Design review of a minibinder against McrB

The target is the mitomycin resistance protein McrB from Streptomyces lavendulae.

Target sequence: MTSSDGSDLTTLVNVGRSVARYFERIGITEIAQLRDRDPVELYERMSAAFGQRLDPCLLDTVMSAVDQAEGLPARPWWHYTPERKRLLAGEGHDRAGGTAGEGTA

Starting binder sequence: MTKEEALARLQAIQDKYEDKAIEAAKKAGENPNSGGMIALSKLMKKYADGNKKLLPPEVIKVIREFVTEVAASGVELDSDMAEYFKKILDD

A model of the two together, with the target as the first chain:
């Protein structure tokens, strides 16, 4: 039944059918494709594909999915909300590295 | 209970409630296009912010069942979402 014809993405914590379809829309169907990706860039591609800005909470789940694909511990999606709010408000400098809040816009 | 075990339970709860959350969102006038869990989190915010009477009874039931199961799962509640869970459970 699910003999490799299901989405590998739904094995990730926080990724159900709906989130997997957003990834599919931008050409991502396998966990390996998430490695080394910028979750904000993926969210923006999803929004562009739908012609409108998607719910910002979706970015929380995208951040979770990218972390899991890179081998980091799985976390509930609400773990990502504070960083997502900083990223969307500030746009830019703290999506990598160990320091949040560097560089103001 | 380990963090891995708690997260596996959370995933199972999310899968269990996905369809119910989509239907609850439709009944409450909330957009379910980003998925049931995102829509449900917005409904939980309405509940926790004191807007419970704006929610149909069947939606309230889904919210309370989901919150109860998540609280029993052992996952860490460490953000604004934790405050919502607490307010709903204390109601």
């Amino acid at each position: 039944m699910t003999s490799s014809d299901g989405s590998d993405l739904t094995t990730l914590v926080n990724v159900g059918r709906s989130v997997a379809r957003y990834f599919e829309r931008i050409g991502i169907t396998e966990i390996a494709q998430l490695r080394d990706r910028d979750p904000v860039e993926l969210y923006e591609r999803m929004s562009a594909a739908f012609g409108q800005r998607l719910d910002p909470c979706l970015l929380d789940t995208v951040m979770s999915a990218v972390d899991q694909a890179e081998g980091l511990p799985a976390r509930p999606w609400w773990h990502y909300t504070p960083e997502r709010k900083r990223l969307l408000a500030g746009e830019g400098h703290d999506r990598a590295g160990g320091t949040a809040g560097e560089g103001t816009a | 209970m380990t963090k891995e075990e708690a997260l596996a339970r959370l995933q199972a709860i999310q899968d269990k409630y996905e369809d119910k959350a989509i239907e609850a969102a439709k009944k409450a006038g909330e957009n379910p296009n980003s998925g049931g869990m995102i829509a449900l989190s917005k409904l939980m915010k309405k509940y926790a912010d004191g807007n419970k009477k704006l929610l149909p009874p069947e939606v309230i039931k889904v919210i309370r069942e989901f919150v109860t199961e998540v609280a029993a799962s052992g996952v860490e509640l460490d953000s604004d979402m934790a405050e919502y869970f607490k307010k709903i459970l204390d109601d």

All structures and binding outcomes here are computed predictions, not measurements.

1. The first candidate applies N33D+I38V to the starting design, the initial incumbent. The binder's loop residue Asn33 hydrogen-bonds through its backbone to target Tyr22, and Ile38 in helix 2 rests against target Asp55, Cys57 and Leu58. Predicted binding is on par with the incumbent, which stays. Asp33 adds a backbone hydrogen bond to target Arg21, while the shorter Val38 loses Leu58, so a small gain and a small loss may cancel.

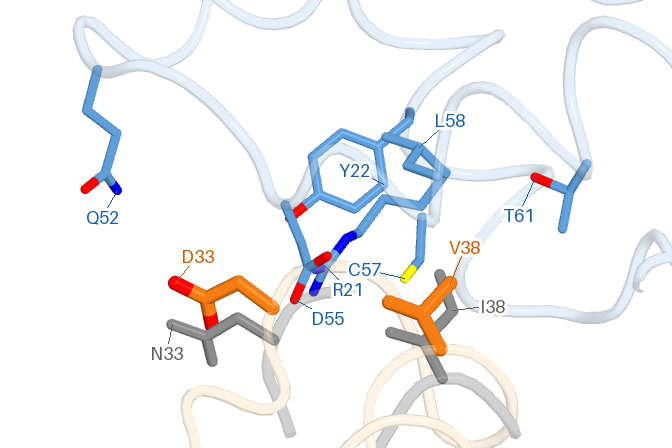
N33D+I38V near target Arg21, Tyr22, Asp55, Cys57 and Leu58, with old side chains gray, new ones orange and target residues blue. These views use one predicted model apiece and draw its polar contacts as dashes; a bond that most other predictions lack is treated as absent in the text.

2. L7I changes a helix 1 leucine that lies against target Ala74, Arg75 and Pro76. With this edit, modelled binding holds steady, and the incumbent is retained. Ile7 keeps those neighbors and also reaches target Val13, while binder Glu18 loses its hydrogen bond to target Ser18. Extra hydrophobic contact at position 7 seems to buy little.

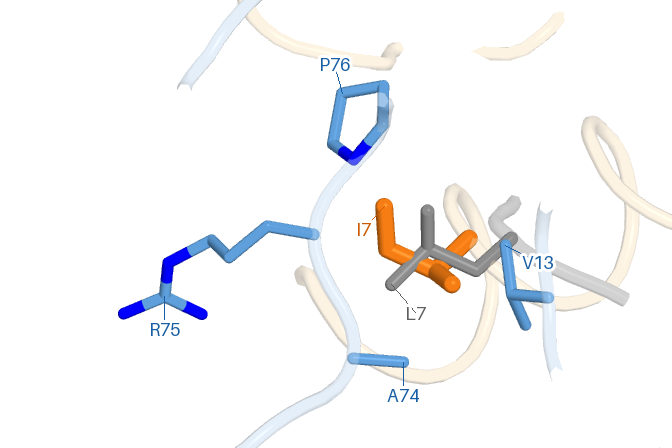
L7I beside target Val13, Ala74, Arg75 and Pro76.

3. Next comes Q14W+S41Y+D78N. Gln14 in helix 1 hydrogen-bonds to target Asn14, Ser41 in helix 2 sits against target Trp77, and the loop residue Asp78 grazes target Trp78 and His79. The candidate is predicted to bind worse and is dropped. It cannot be placed reliably on the target, so its contacts are unknown. The large aromatic rings may crowd sites that held smaller polar groups.

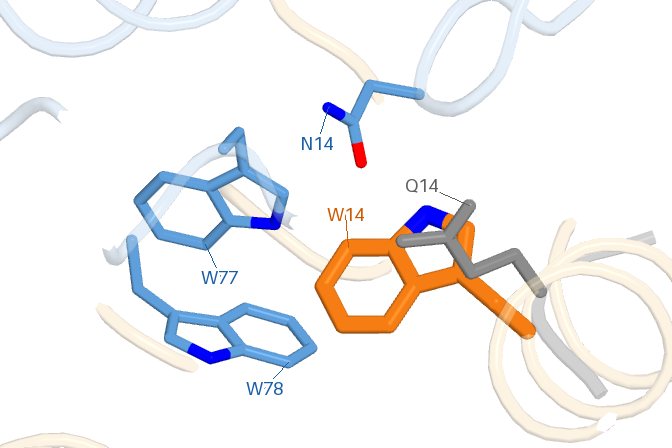
Q14W with target Asn14, Trp77 and Trp78.

4. L10K+G36N+K42R spans the first two helices. Binder Leu10 contacts target Pro76 and Trp78, Gly36 just reaches target Ser18, and Lys42 forms a salt bridge with target Asp55. The computed hold on the target is weaker, and the incumbent stands. No trustworthy binding arrangement emerges. Putting a charge against proline and tryptophan rings is a plausible cost, but it cannot be separated from the other edits.

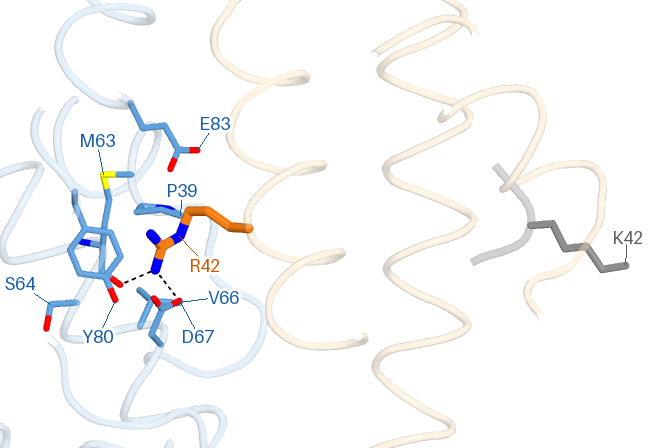
K42R, with the old binder laid onto the new pose, near target Met63, Ser64, Asp67, Tyr80 and Glu83.

5. Q14N+I38S shortens the binder glutamine that bonds to target Asn14 and replaces the isoleucine lying against target Asp55, Cys57 and Leu58. The prediction is a weakened interface, so neither edit is kept. The binder's placement is uncertain. Serine offers little nonpolar surface and asparagine has less reach than glutamine, and either could matter.

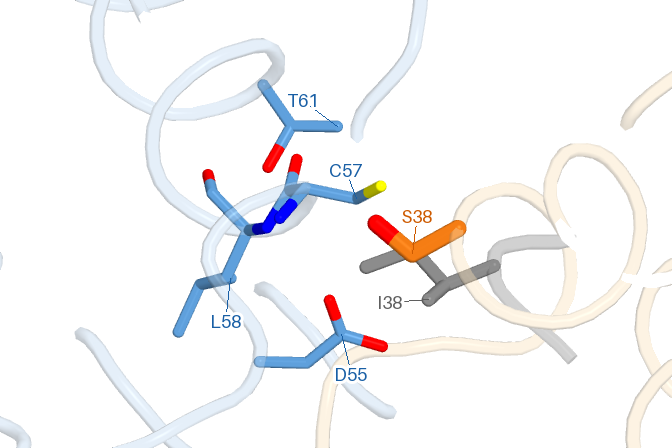
I38S with target Asp55, Cys57, Leu58 and Thr61.

6. G36F+I38S+E76D combines the same isoleucine replacement with edits at Gly36, which skims target Ser18, and the loop residue Glu76, whose backbone bonds to target Trp78. Binding is expected to be looser than the incumbent's, and the candidate is set aside. Again there is no dependable structure to inspect. Both candidates containing I38S fare worse, which casts suspicion on that edit without isolating it.

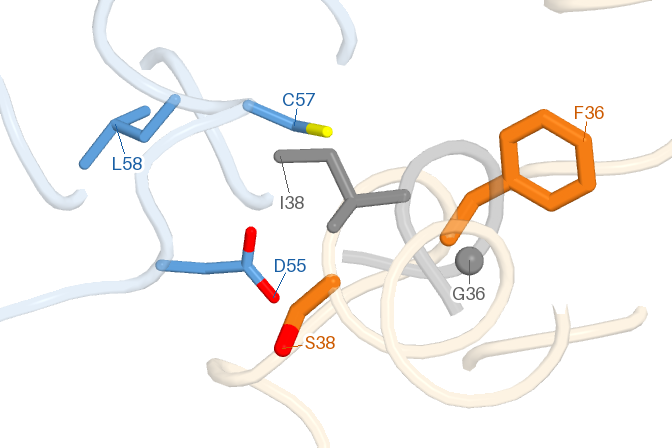
G36F+I38S with target Asp55, Cys57 and Leu58.

7. N33E+M37Y alters binder Asn33, with its backbone bond to target Tyr22, and Met37 in helix 2, which brushes target Trp77. When these edits enter the incumbent, predicted binding declines, so they are discarded. The modelled complex is too uncertain to show whether the added charge or the rigid ring is responsible.

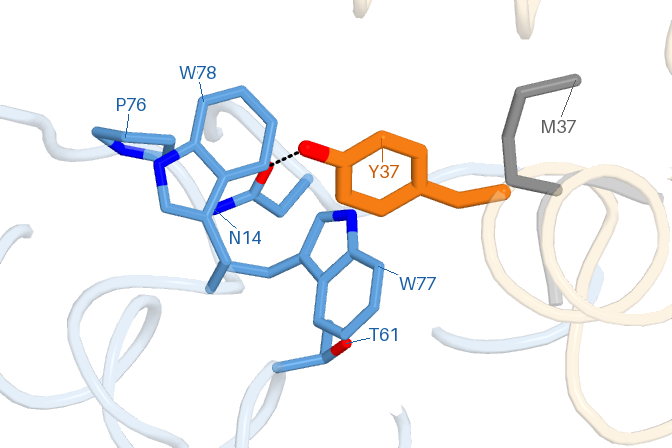
M37Y among target Asn14, Thr61, Pro76, Trp77 and Trp78.

8. S34A+N51M edits two binder loop residues. Ser34 lightly touches target Ser18, Val19, Tyr22 and Asp55, while Asn51 has no consistent target partner. The candidate is computed to bind about the same and is not adopted. Ala34 makes only glancing contact, and Met51 stays off the interface. Elsewhere, gains such as binder Ile38 meeting target Trp77 may offset contacts lost by binder Gln11 and Glu18.

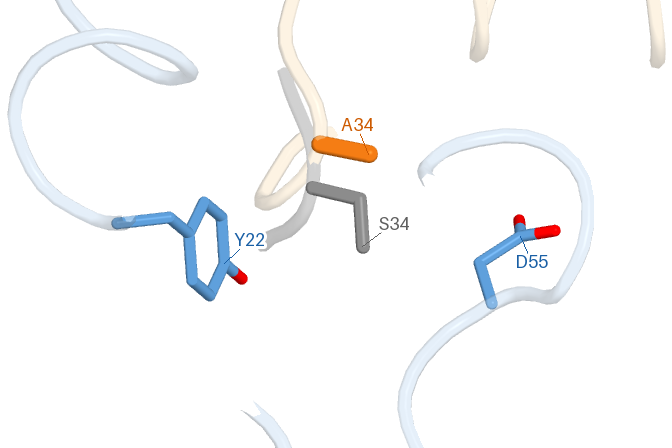
S34A beside target Tyr22 and Asp55.

9. N33Q+S34A+S41R changes the two binder loop residues next to target Tyr22, along with the helix 2 serine against target Trp77. The predicted hold is stronger, and this candidate becomes the incumbent. Arg41 lies along target Cys57 and Trp77 and forms a salt bridge with target Asp60, despite approaching the like charge of target Arg84. Gln33 keeps the backbone bond to Tyr22 and adds a hydrogen bond to target Gln52, while Ala34 settles against Tyr22. Some contacts lapse, including that of binder Ile38 with target Leu58. Arginine plausibly contributes by pairing a long nonpolar stem with a charged tip, though the gain belongs to the edits as a group.

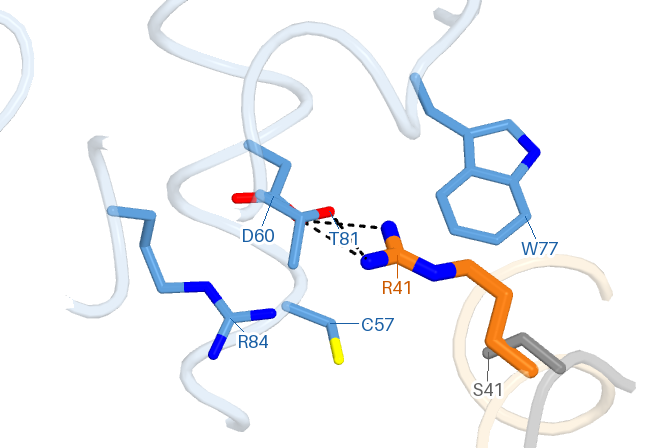
S41R with target Cys57, Asp60, Trp77, Thr81 and Arg84.

10. A34I+I38W+K42N is made on the new incumbent, where Ala34 contacts target Tyr22, Ile38 contacts target Asp55 and Cys57, and Lys42 pairs with Asp55. The modelled interface weakens, and the edits are not kept. Ile34 and Trp38 both touch more of the target, with Trp38 hydrogen-bonding to target Thr61, but the binder shifts position. Asn42 cannot keep the salt bridge, and another between binder Asp19 and target Arg17 disappears. The added packing apparently does not repay the shift and the lost charge pairs.

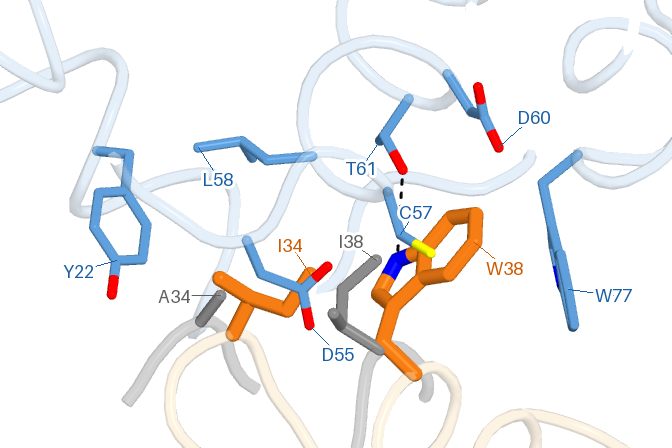
A34I+I38W among target Tyr22, Asp55, Cys57, Leu58, Asp60, Thr61 and Trp77.

11. Q11K+S79D replaces Gln11 in helix 1, which touches target Val13 and bonds to the backbone of target Asn14, and Ser79 in helix 4, which has no regular target contact. Predicted binding is tighter, so both edits join the incumbent. Lys11 hydrogen-bonds to the backbone of target Thr10, Leu12 and Val15 and runs alongside target Thr11, Leu12 and Val13. Binder Ile38 also regains target Leu58. A lysine amino group suits a cluster of backbone carbonyls, making Q11K the likelier cause, although an indirect effect of Asp79, still off the interface, is not excluded.

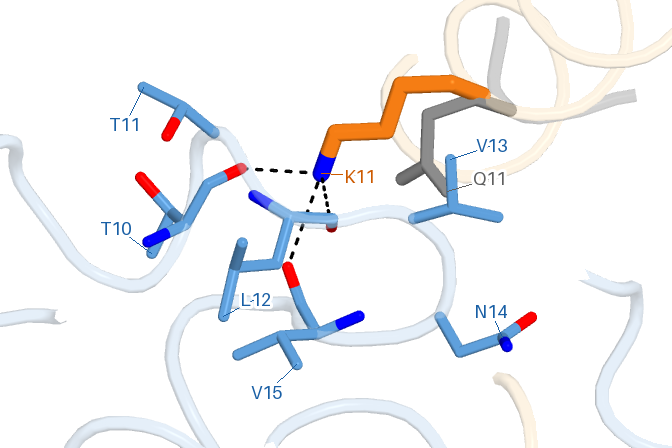
Q11K beside the target stretch from Thr10 to Val15.

12. L7A trims the helix 1 leucine that rests against target Ala74, Arg75 and Pro76. With this single edit, computed binding improves, and the candidate takes over as incumbent. Ala7 only grazes target Val13 and Ala74. At target Tyr22, binder Ala34 firms up its contact while Gln33 loses its backbone bond, and binder Lys3 moves near the like charge of Arg75. These contacts do not readily explain the gain, though a smaller side chain may let the helix seat more comfortably.

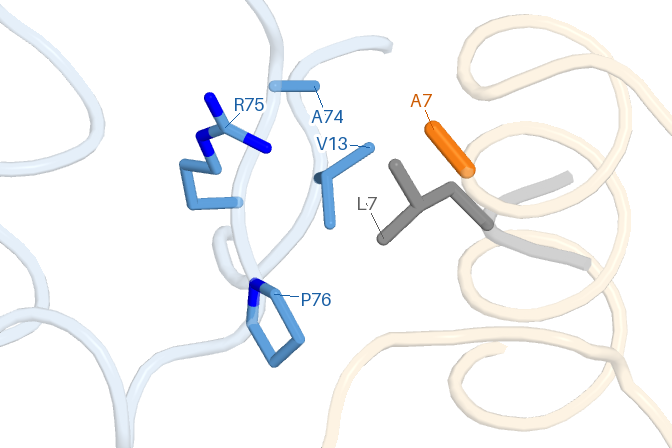
L7A with target Val13, Ala74, Arg75 and Pro76.

13. K11V+E18L+A34L replaces the binder lysine bonded to the backbone of target Thr10, Leu12 and Val15, the helix 1 glutamate brushing target Ser18, and the alanine against target Tyr22. The candidate is predicted to bind far worse and is rejected. Its position on the target is unresolved. Valine cannot make lysine's side-chain hydrogen bonds, a likely cost, and the two leucines may add to it.

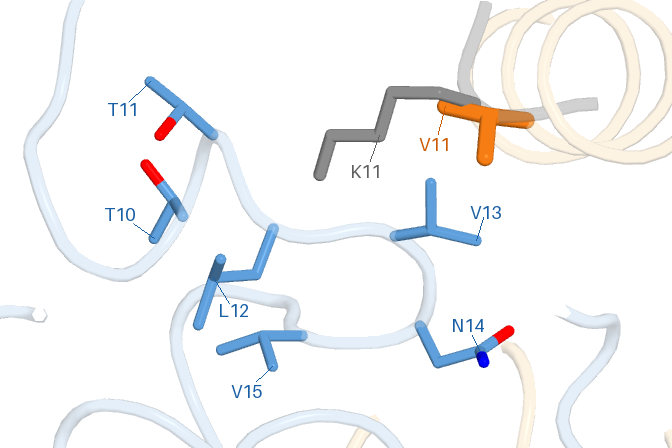
K11V beside target Thr10, Thr11, Leu12, Val13, Asn14 and Val15.

14. Q33E+A34S+R41P edits Gln33, now only loosely touching the target around Tyr22, and Ala34, which sits against that ring. It also replaces Arg41, which contacts target Cys57 and Trp77, pairs with Asp60 and hydrogen-bonds to Thr81. The expected hold on the target is weaker, so the incumbent remains. Pro41 retains only Trp77, and Glu33 and Ser34 make only faint contact. Losing arginine's polar interactions probably hurts, and proline may also distort helix 2.

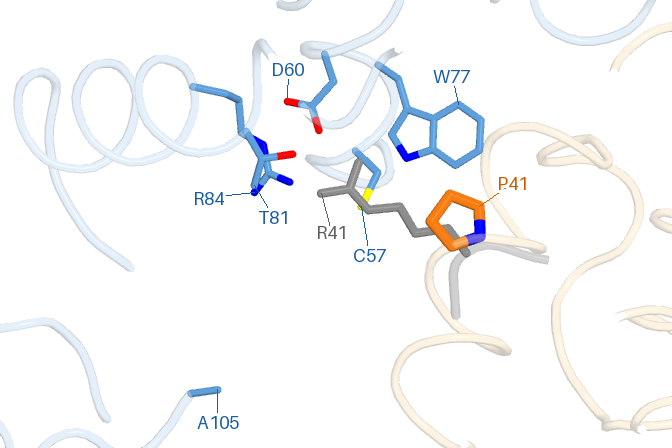
R41P with target Cys57, Asp60, Trp77, Thr81 and Arg84.

15. V62T+R64K changes two helix 3 residues with no lasting target contact. The edits are predicted to leave binding essentially intact and are not carried forward. Neither new residue engages the target. Contacts appear between binder Asp15 and target Met1, and between binder Arg41 and target Thr104 and Ala105, but these chain ends are probably flexible and may contribute little.

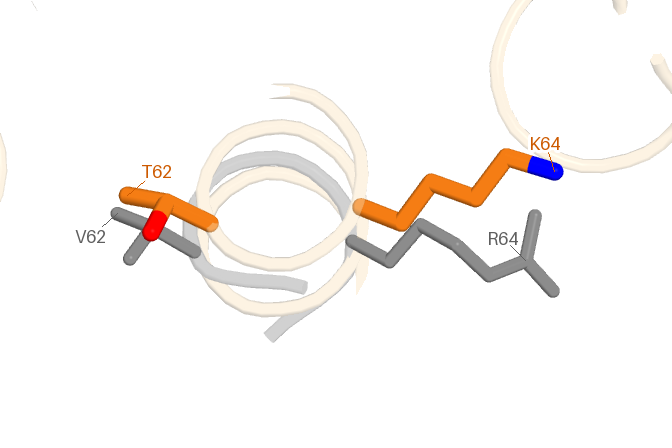
V62T+R64K, with no target residue close enough to be drawn.

16. K27L+D90N removes charges from helices 1 and 4, at positions without a stable target partner. Modelled binding is level with the incumbent, which is kept. Leu27 and Asn90 also stay clear of the target, which probably explains the result. Binder Gln33 gains hydrogen bonds to target Tyr22 with no evident benefit.

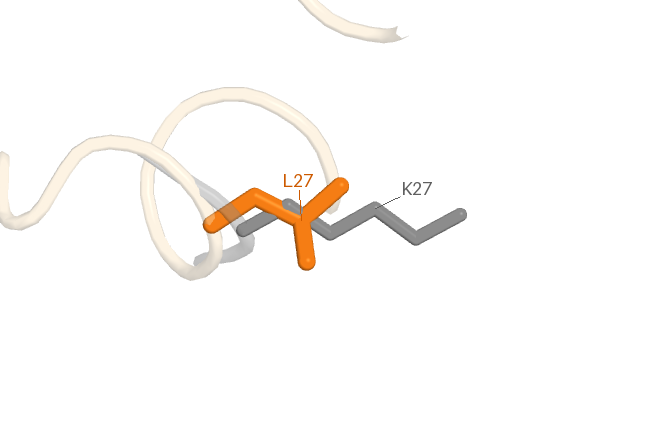
K27L, with no target residue near enough to be shown.

17. G35Q+R41L changes a binder loop glycine that skims target Ser18 and the arginine that engages target Cys57, Asp60, Trp77 and Thr81. The predicted interface weakens, and the incumbent stays. Leu41 keeps only Trp77. Gln35 reaches target Val19 and binder Glu18 bonds to target Arg17 and Ser18, but binder Ala34 and Val75 lose their packing against target Tyr22 and Trp78, respectively. Together with candidate 14, this suggests that nonpolar contact alone cannot replace Arg41, though neither candidate changes that position by itself.

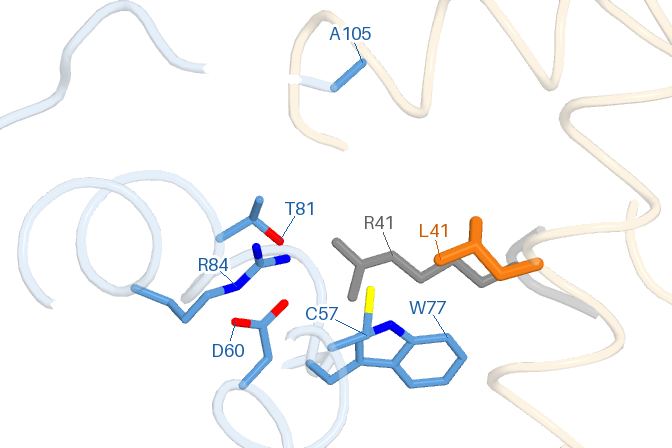
R41L with target Cys57, Asp60, Trp77, Thr81 and Arg84.

The best design overall is candidate 12, carrying L7A+Q11K+N33Q+S34A+S41R+S79D. It is predicted to bind far better than the starting design, with moderate confidence in the modelled interface.

Final binder sequence: MTKEEAAARLKAIQDKYEDKAIEAAKKAGENPQAGGMIALRKLMKKYADGNKKLLPPEVIKVIREFVTEVAASGVELDDDMAEYFKKILDD

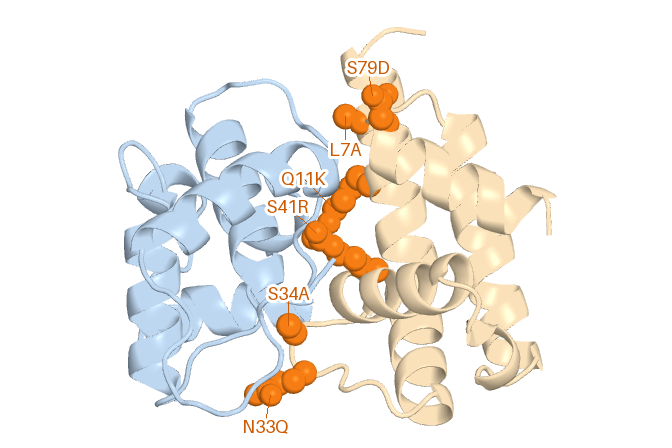
The whole final complex, with the target pale blue, the binder pale orange and the side chains that differ from the start as orange spheres.

The predictions favor long, positively charged binder side chains at two sites: Lys11 against the target backbone from Thr10 to Val15, and Arg41 reaching past target Cys57 and Trp77 to Asp60. Both arrive alongside other edits, so their individual value is inferred. Further polar support comes from binder Gln14, bonded to target Asn14, and binder Lys42, paired with target Asp55.

Around these, the favored design uses modestly sized nonpolar residues: Ala34 against target Tyr22, Ile38 against target Cys57 and Leu58, and Leu10 against target Pro76. Valine appears tolerated at position 38. Binder Val70, Val75, Leu77 and Met81 gather around target Trp78, although no candidate tests them. At position 7, alanine is favored over leucine, the only gain traced to a single edit.

The predictions disfavor candidates that give up Lys11, Gln14, Arg41 or Lys42, put serine or tryptophan at position 38, or add bulky side chains at positions 34 to 37, though all of this evidence comes from combined edits. Candidates edited only away from the interface change little, and more contact does not by itself mean tighter predicted binding.